Interviewer: The target is tRNA-specific adenosine deaminase from Betaproteobacteria.

Its sequence is: MVSANDTVNIAYANNDGSNDNGSSNHYYMRQALEQAYLAYQQGEIPVGAVVVSANGEIIGKGYNRTIMDADPTAHAEIMALRMAAKAMGNYRLTGCKLYVSLEPCMMCLGAILHSRLSEIVFAARDVKTGACGGVIDIHANHQLNHQTRVSMGILQEESTALLRQFFKERRQGKNHVNTNKV

The starting minibinder is: QLNPLGLTPAELRQEAAIFIAVLAFRQIPGAPPDEATVREFLRRRGVTGRDDPEAYDEAVREIVRRLRQ

In silico complex, binder last:
Amino acid sequence: MVSANDTVNIAYANNDGSNDNGSSNHYYMRQALEQAYLAYQQGEIPVGAVVVSANGEIIGKGYNRTIMDADPTAHAEIMALRMAAKAMGNYRLTGCKLYVSLEPCMMCLGAILHSRLSEIVFAARDVKTGACGGVIDIHANHQLNHQTRVSMGILQEESTALLRQFFKERRQGKNHVNTNKV
Amino acid sequence: QLNPLGLTPAELRQEAAIFIAVLAFRQIPGAPPDEATVREFLRRRGVTGRDDPEAYDEAVREIVRRLRQ
């Protein structure tokens, strides 16, 4: 018999959030994809992000909101960074990591570098606006990037599938929605 | 605030996982996957039924069901 809490749950093959191996990276990127799913359901470009503290706690979450907020800066990364900074009481997020489902653009990479994050992990490359190797490679400029490591590929296929579906639907119904992520 | 759908964390995790898995499989040429293939896909990405085996089994069946539509 189904209980009063008839929710369907999928457990991650996960740990306590310590930085011990790649399984932690999958857990955190999955959480970023949950945020991307929220963006998708709101008609936004489906990008999601989480900020993880040095002790493995998720202290910020965000999804793309540029259309609904009428705000060209309301990218998933910016939303997650703002939440994390408020939670820490500090705009410097030293020792924290950002997981984002899509390669950061130039604006978001600038905010990331300013926040002193120790690492960014992104799932899929952005060949149109990516600043971590997709279009331009700002993260490798040592005059600008003193301490933030960048890596990619965790759950790339999942992120790509969600993005492809979103843009396929936009092409089919483009008369109704004009989305901008720049 | 950041949960505009009003879902509990467990519901969000479940709905997002099902939806995204379905999209990923639809990009793979060929016949719809069976349950074993879906389980292996999820396992390789760190998703198992460890904490709630019944909910996991239902999610796998739902993924297969949607892919056969």

All structures and binding outcomes here are computed predictions, not measurements.

What happens with the binder substitutions P to E at position 4 and R to F at position 50?

Designer: The pair is predicted to strengthen binding, and both are carried forward. In a binder loop, P4 rests against the target's L38, Q42 and Y63, whereas E4 forms a hydrogen bond with Y63 and a salt bridge with R65. In another loop, F50 gives up the contacts R50 made with target Y12 and A13. The new polar bonds plausibly help, but the binder also shifts, and neither substitution is tested alone.

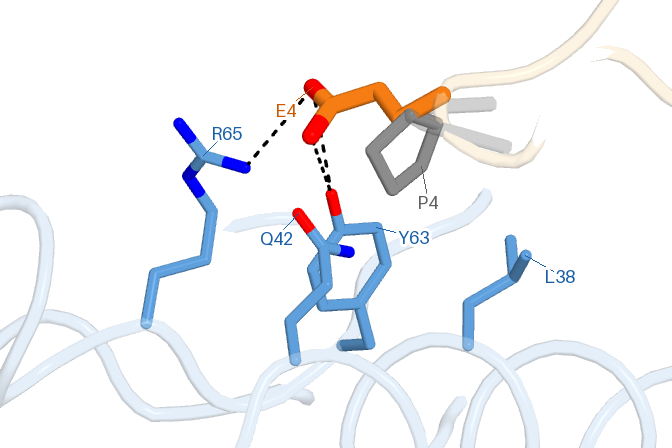
P to E at position 4, with the old side chain gray, the new one orange, and target L38, Q42, Y63 and R65 blue. In every panel, a dashed line is a polar contact in that particular model; a bond that most other predictions lack is treated as absent in the text.

Interviewer: What about I to L at position 20 with Q to Y at position 27?

Designer: This variant is disfavored by the calculation relative to the best design so far. Both positions lie in the binder's first helix. L20 still touches target L33 but trades E158 for L162. Y27 lies against target A161 and R164 without the hydrogen bond that glutamine made to R164, a loss that may contribute.

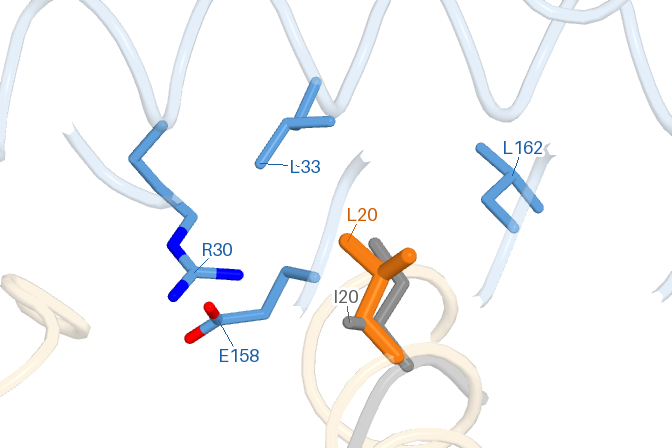
I to L at position 20, beside target L33, E158 and L162.

Interviewer: And E to L at position 4?

Designer: That is predicted to weaken binding, so E4 stays. Leucine touches target Q42, but its side chain can neither hydrogen-bond to Y63 nor pair with R65. As the only substitution, it suggests that glutamate's polar interactions suit this spot better than a hydrophobic contact.

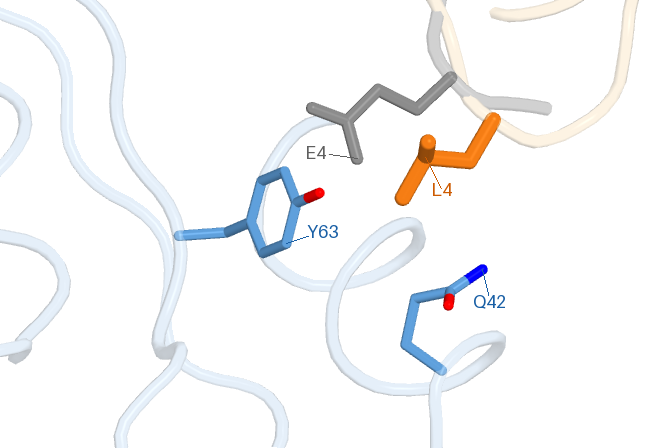
E to L at position 4, near target Q42 and Y63, with the old binder overlaid on the new pose.

Interviewer: How does L to M at position 12 fare?

Designer: It is predicted to impair binding. From the first helix, L12 nestles against target E34, Y37 and L38, while methionine keeps only Y37 and L38. Both side chains are hydrophobic, so leucine's branched shape probably fits this patch better.

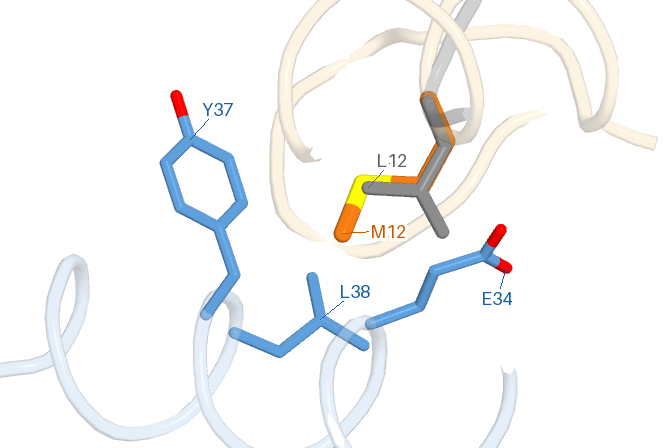
L to M at position 12, by target E34, Y37 and L38, with the old binder overlaid on the new pose.

Interviewer: What comes of L to A at position 12, F to I at position 19 and E to P at position 35?

Designer: The calculation strongly disfavors them, and gives no reliable placement for the binder. Beforehand, L12 covers target E34, Y37 and L38, and F19 meets Y37, Y40 and L162. Smaller side chains could hollow out that packing. Binder E35 has no lasting target contact, but proline could disturb the second helix, where it sits. These effects cannot be separated.

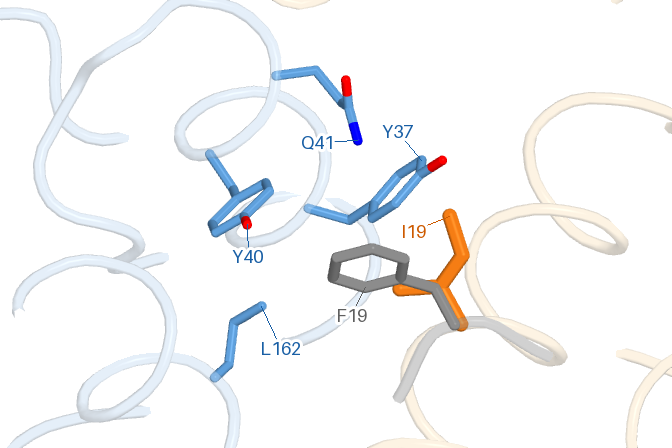
F to I at position 19, with the variant placed on the earlier pose beside target Y37, Y40 and L162.

Interviewer: Take E to K at position 4, E to I at position 15 and L to V at position 23.

Designer: Binding is predicted to weaken greatly, again without a dependable pose, so only the old contacts offer clues. Lysine reverses the charge that paired with target R65. Isoleucine cannot reproduce E15's hydrogen bond to target Y37, and valine shortens the side chain that reaches target A161, L162 and Q165. Any of these could matter.

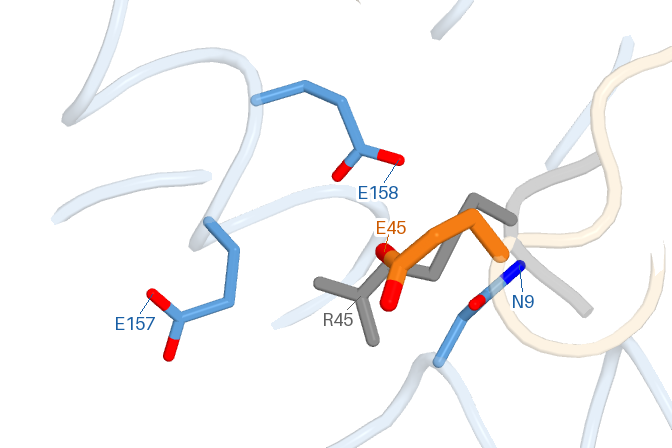
R to E at position 45, near target E157 and E158, with the old binder overlaid on the new pose.

Interviewer: That variant follows another made from the same design, L to I at position 23 with R to E at position 45. How does that earlier pair fare?

Designer: It is predicted to impair binding. I23 retains leucine's target partners. In the second helix, R45 forms salt bridges with target E157 and E158, touches L155 and has a backbone hydrogen bond with R30. E45 loses these and puts a negative charge beside E158, so repulsion is a likely, though unisolated, cause. Neither this pair nor the variant with V23 is kept.

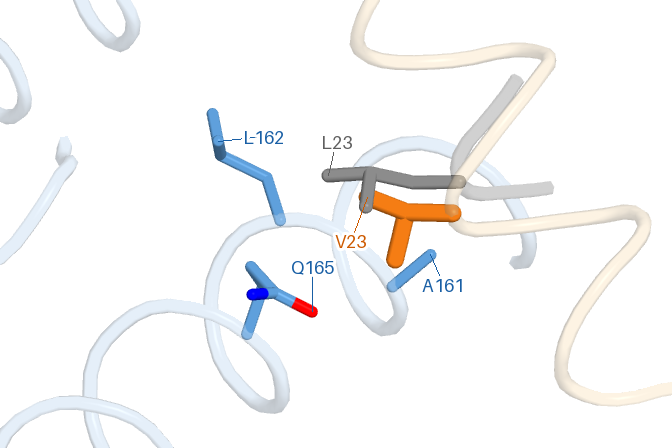
L to V at position 23, with target A161, L162 and Q165.

Interviewer: What if L to M at position 12 is combined with L to V at position 23?

Designer: The combination is heavily disfavored by the calculation. M12 again misses target E34, and V23 no longer reaches L162. The binder moves, and its R13 loses a salt bridge to target E34. Since M12 alone costs less, the shorter valine appears to add to the penalty, at least in this pairing.

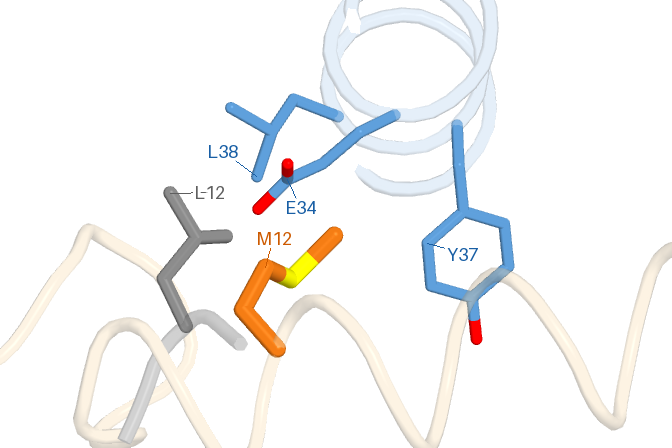
L to M at position 12, alongside target E34, Y37 and L38.

Interviewer: And A to V at position 24?

Designer: This is predicted to improve binding, and V24 joins the best design so far. Alanine, in the first helix, only grazes target A161, whereas valine settles against E158. The extra bulk probably fills space along the glutamate's carbon chain. The gain comes even though binder E15 loses its hydrogen bond to target Y37, and binder F41 its contact with E158.

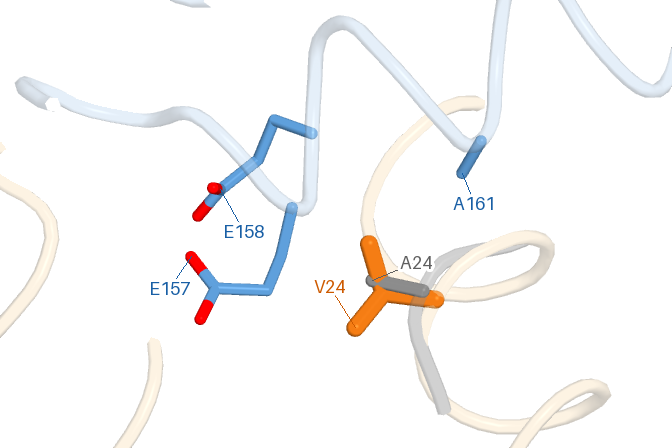
A to V at position 24, facing target E157, E158 and A161.

Interviewer: How about L to M at position 7, F to S at position 50 and D to P at position 51?

Designer: The calculation favors this variant, and all three loop substitutions are kept. Their own contacts do little to explain it: M7 just brushes target Y37, and positions 50 and 51 have no stable target contact before or after. The binder does resettle, with Q27 moving its hydrogen bond from target R164 to the backbone of A161, and R45 leaning on target E158. An indirect effect through loop shape is possible.

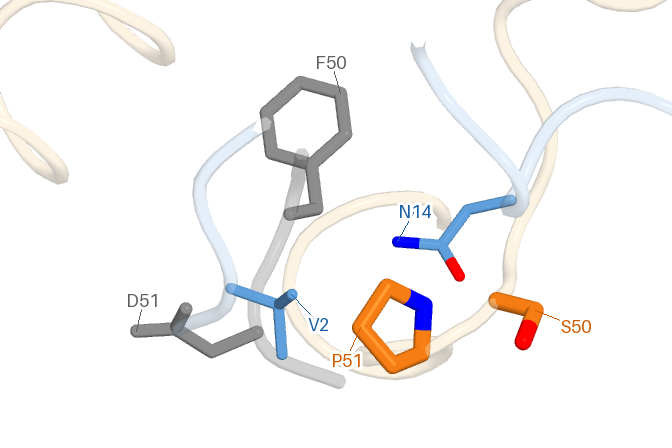
D to P at position 51 and F to S at position 50, with target V2 and N14 and the old binder overlaid on the new pose.

Interviewer: What follows from L to W at position 5, A to T at position 16 and V to Y at position 47?

Designer: They are predicted to weaken binding sharply. In its loop, W5 keeps target L38 but exchanges Q41 for Q42. T16 still meets target E34 and Y37, and Y47 still meets R30. Elsewhere, binder I20 trades target L162 for L33. Every new side chain is larger, so crowding is plausible, but the contacts single out no cause.

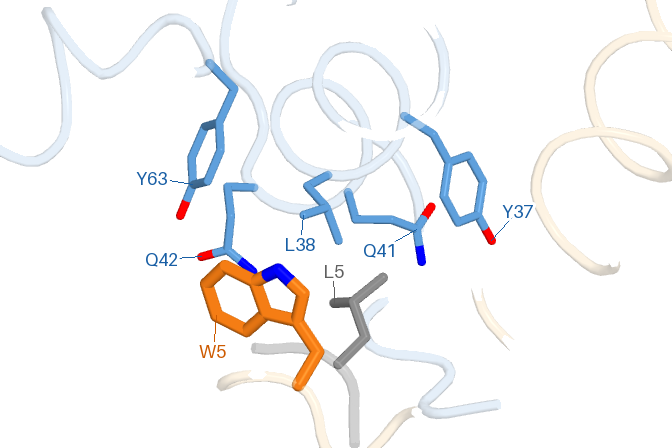
L to W at position 5, among target L38, Q41 and Q42.

Interviewer: Consider E to R at position 4, V to A at position 24 and P to D at position 51.

Designer: That set is strongly disfavored by the calculation. R4 loses glutamate's hold on target Y63 and finds no lasting partner, while A24 gives up the contact with target E158. Position 51 stays off the target either way. The variant removes several previously retained residues and shifts the pose, so each substitution's share is unclear.

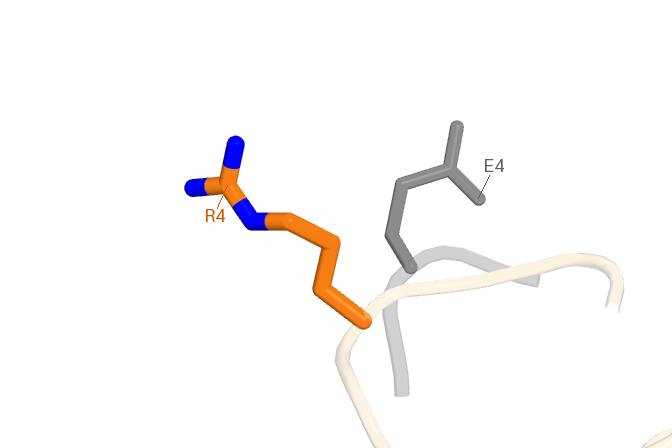
E to R at position 4, with the old binder overlaid on the new pose and no target residue near enough to draw.

Interviewer: What about L to R at position 5, P to L at position 9 and E to D at position 15?

Designer: Together they are predicted to impair binding. R5 keeps target Q41 but loses L38, a natural partner for leucine. Position 9, in the first helix, remains without a steady partner. D15 gains a hydrogen bond to target Y37, but that apparently fails to offset the other changes, which include binder I20 leaving target L162 as the pose moves.

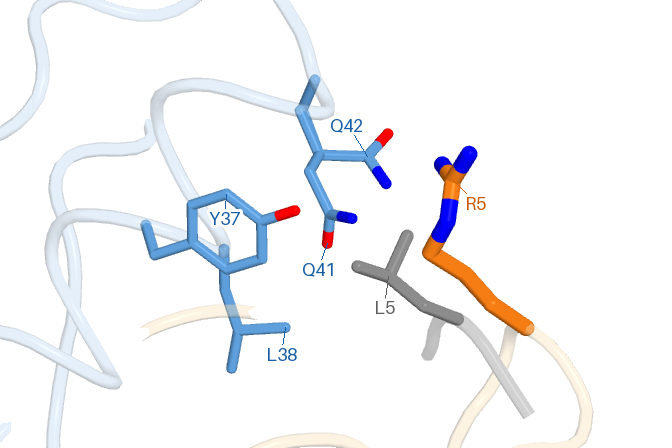
L to R at position 5, near target Y37, L38, Q41 and Q42.

Interviewer: And L to D at position 12?

Designer: Binding is predicted to weaken. Aspartate loses leucine's packing against target E34, Y37 and L38. A short, negative side chain probably suits neither the hydrophobic surface nor the nearby E34. The binder also shifts, separating its E4 from target Y63 and its L5 from target Q41.

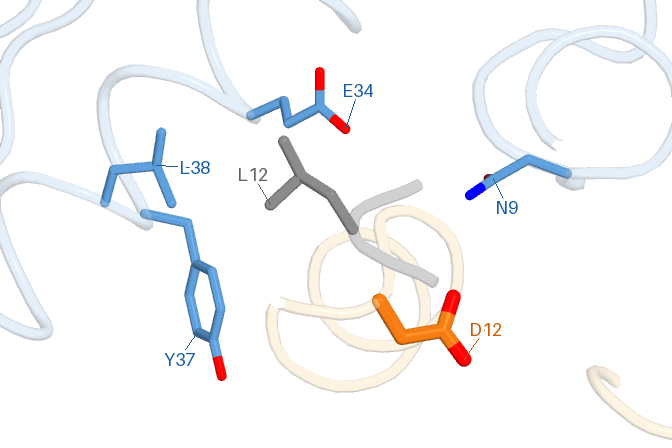
L to D at position 12, with target E34, Y37 and L38.

Interviewer: How do N to D at position 3 and R to P at position 13 fare?

Designer: They are disfavored by the calculation. In the loop, D3 loses a faint contact with target L38. P13 still touches target E34 but cannot form arginine's salt bridge, and it may distort the first helix. In the altered pose, binder E4 and L5 lose target Y63 and L38, respectively. Either substitution could contribute.

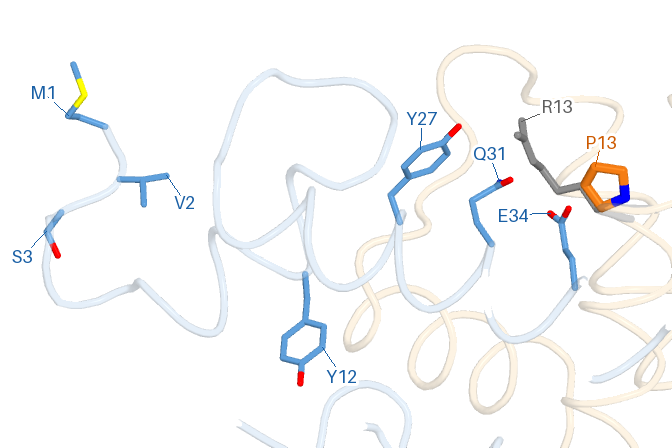
R to P at position 13, with target residues including Y27, Q31 and E34.

Interviewer: Which design is best overall?

Designer: The one carrying P to E at position 4, L to M at position 7, A to V at position 24, R to S at position 50 and D to P at position 51. It is predicted to bind far better than the start, and its interface is modeled with confidence.

Its sequence is: QLNELGMTPAELRQEAAIFIAVLVFRQIPGAPPDEATVREFLRRRGVTGSPDPEAYDEAVREIVRRLRQ

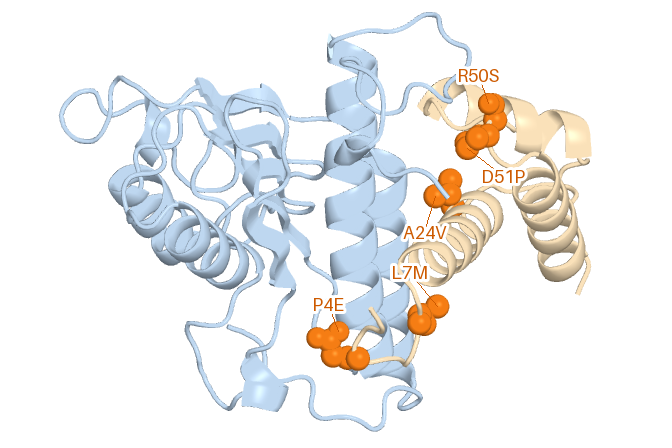
The final complex, with the target pale blue, the binder pale orange and side chains that differ from the start as orange spheres.

Interviewer: What does this target want from a binder?

Designer: The predictions favor a well-fitted hydrophobic face on the binder's first helix. That means leucine at 12 and a small A16 against target E34 and Y37, an aromatic F19 against Y37, Y40 and L162, and I20, L23 and V24 along the target helix running from E158 to Q165. The loop residue L5 extends this face to target L38.

Around it, they favor matched polar groups: binder E4 bonding to target Y63, Q27 to the backbone of A161, and positive R13 and R45 opposite target E34 and the E157 and E158 pair.

The clearest things to avoid, seen in single substitutions, are leucine at 4 and methionine or aspartate at 12. With less certainty, the combined variants argue against reversing the charge at 4 or 45, shrinking 19 or 23, enlarging 5, 16 and 47 together, and placing proline at helical positions 13 or 35.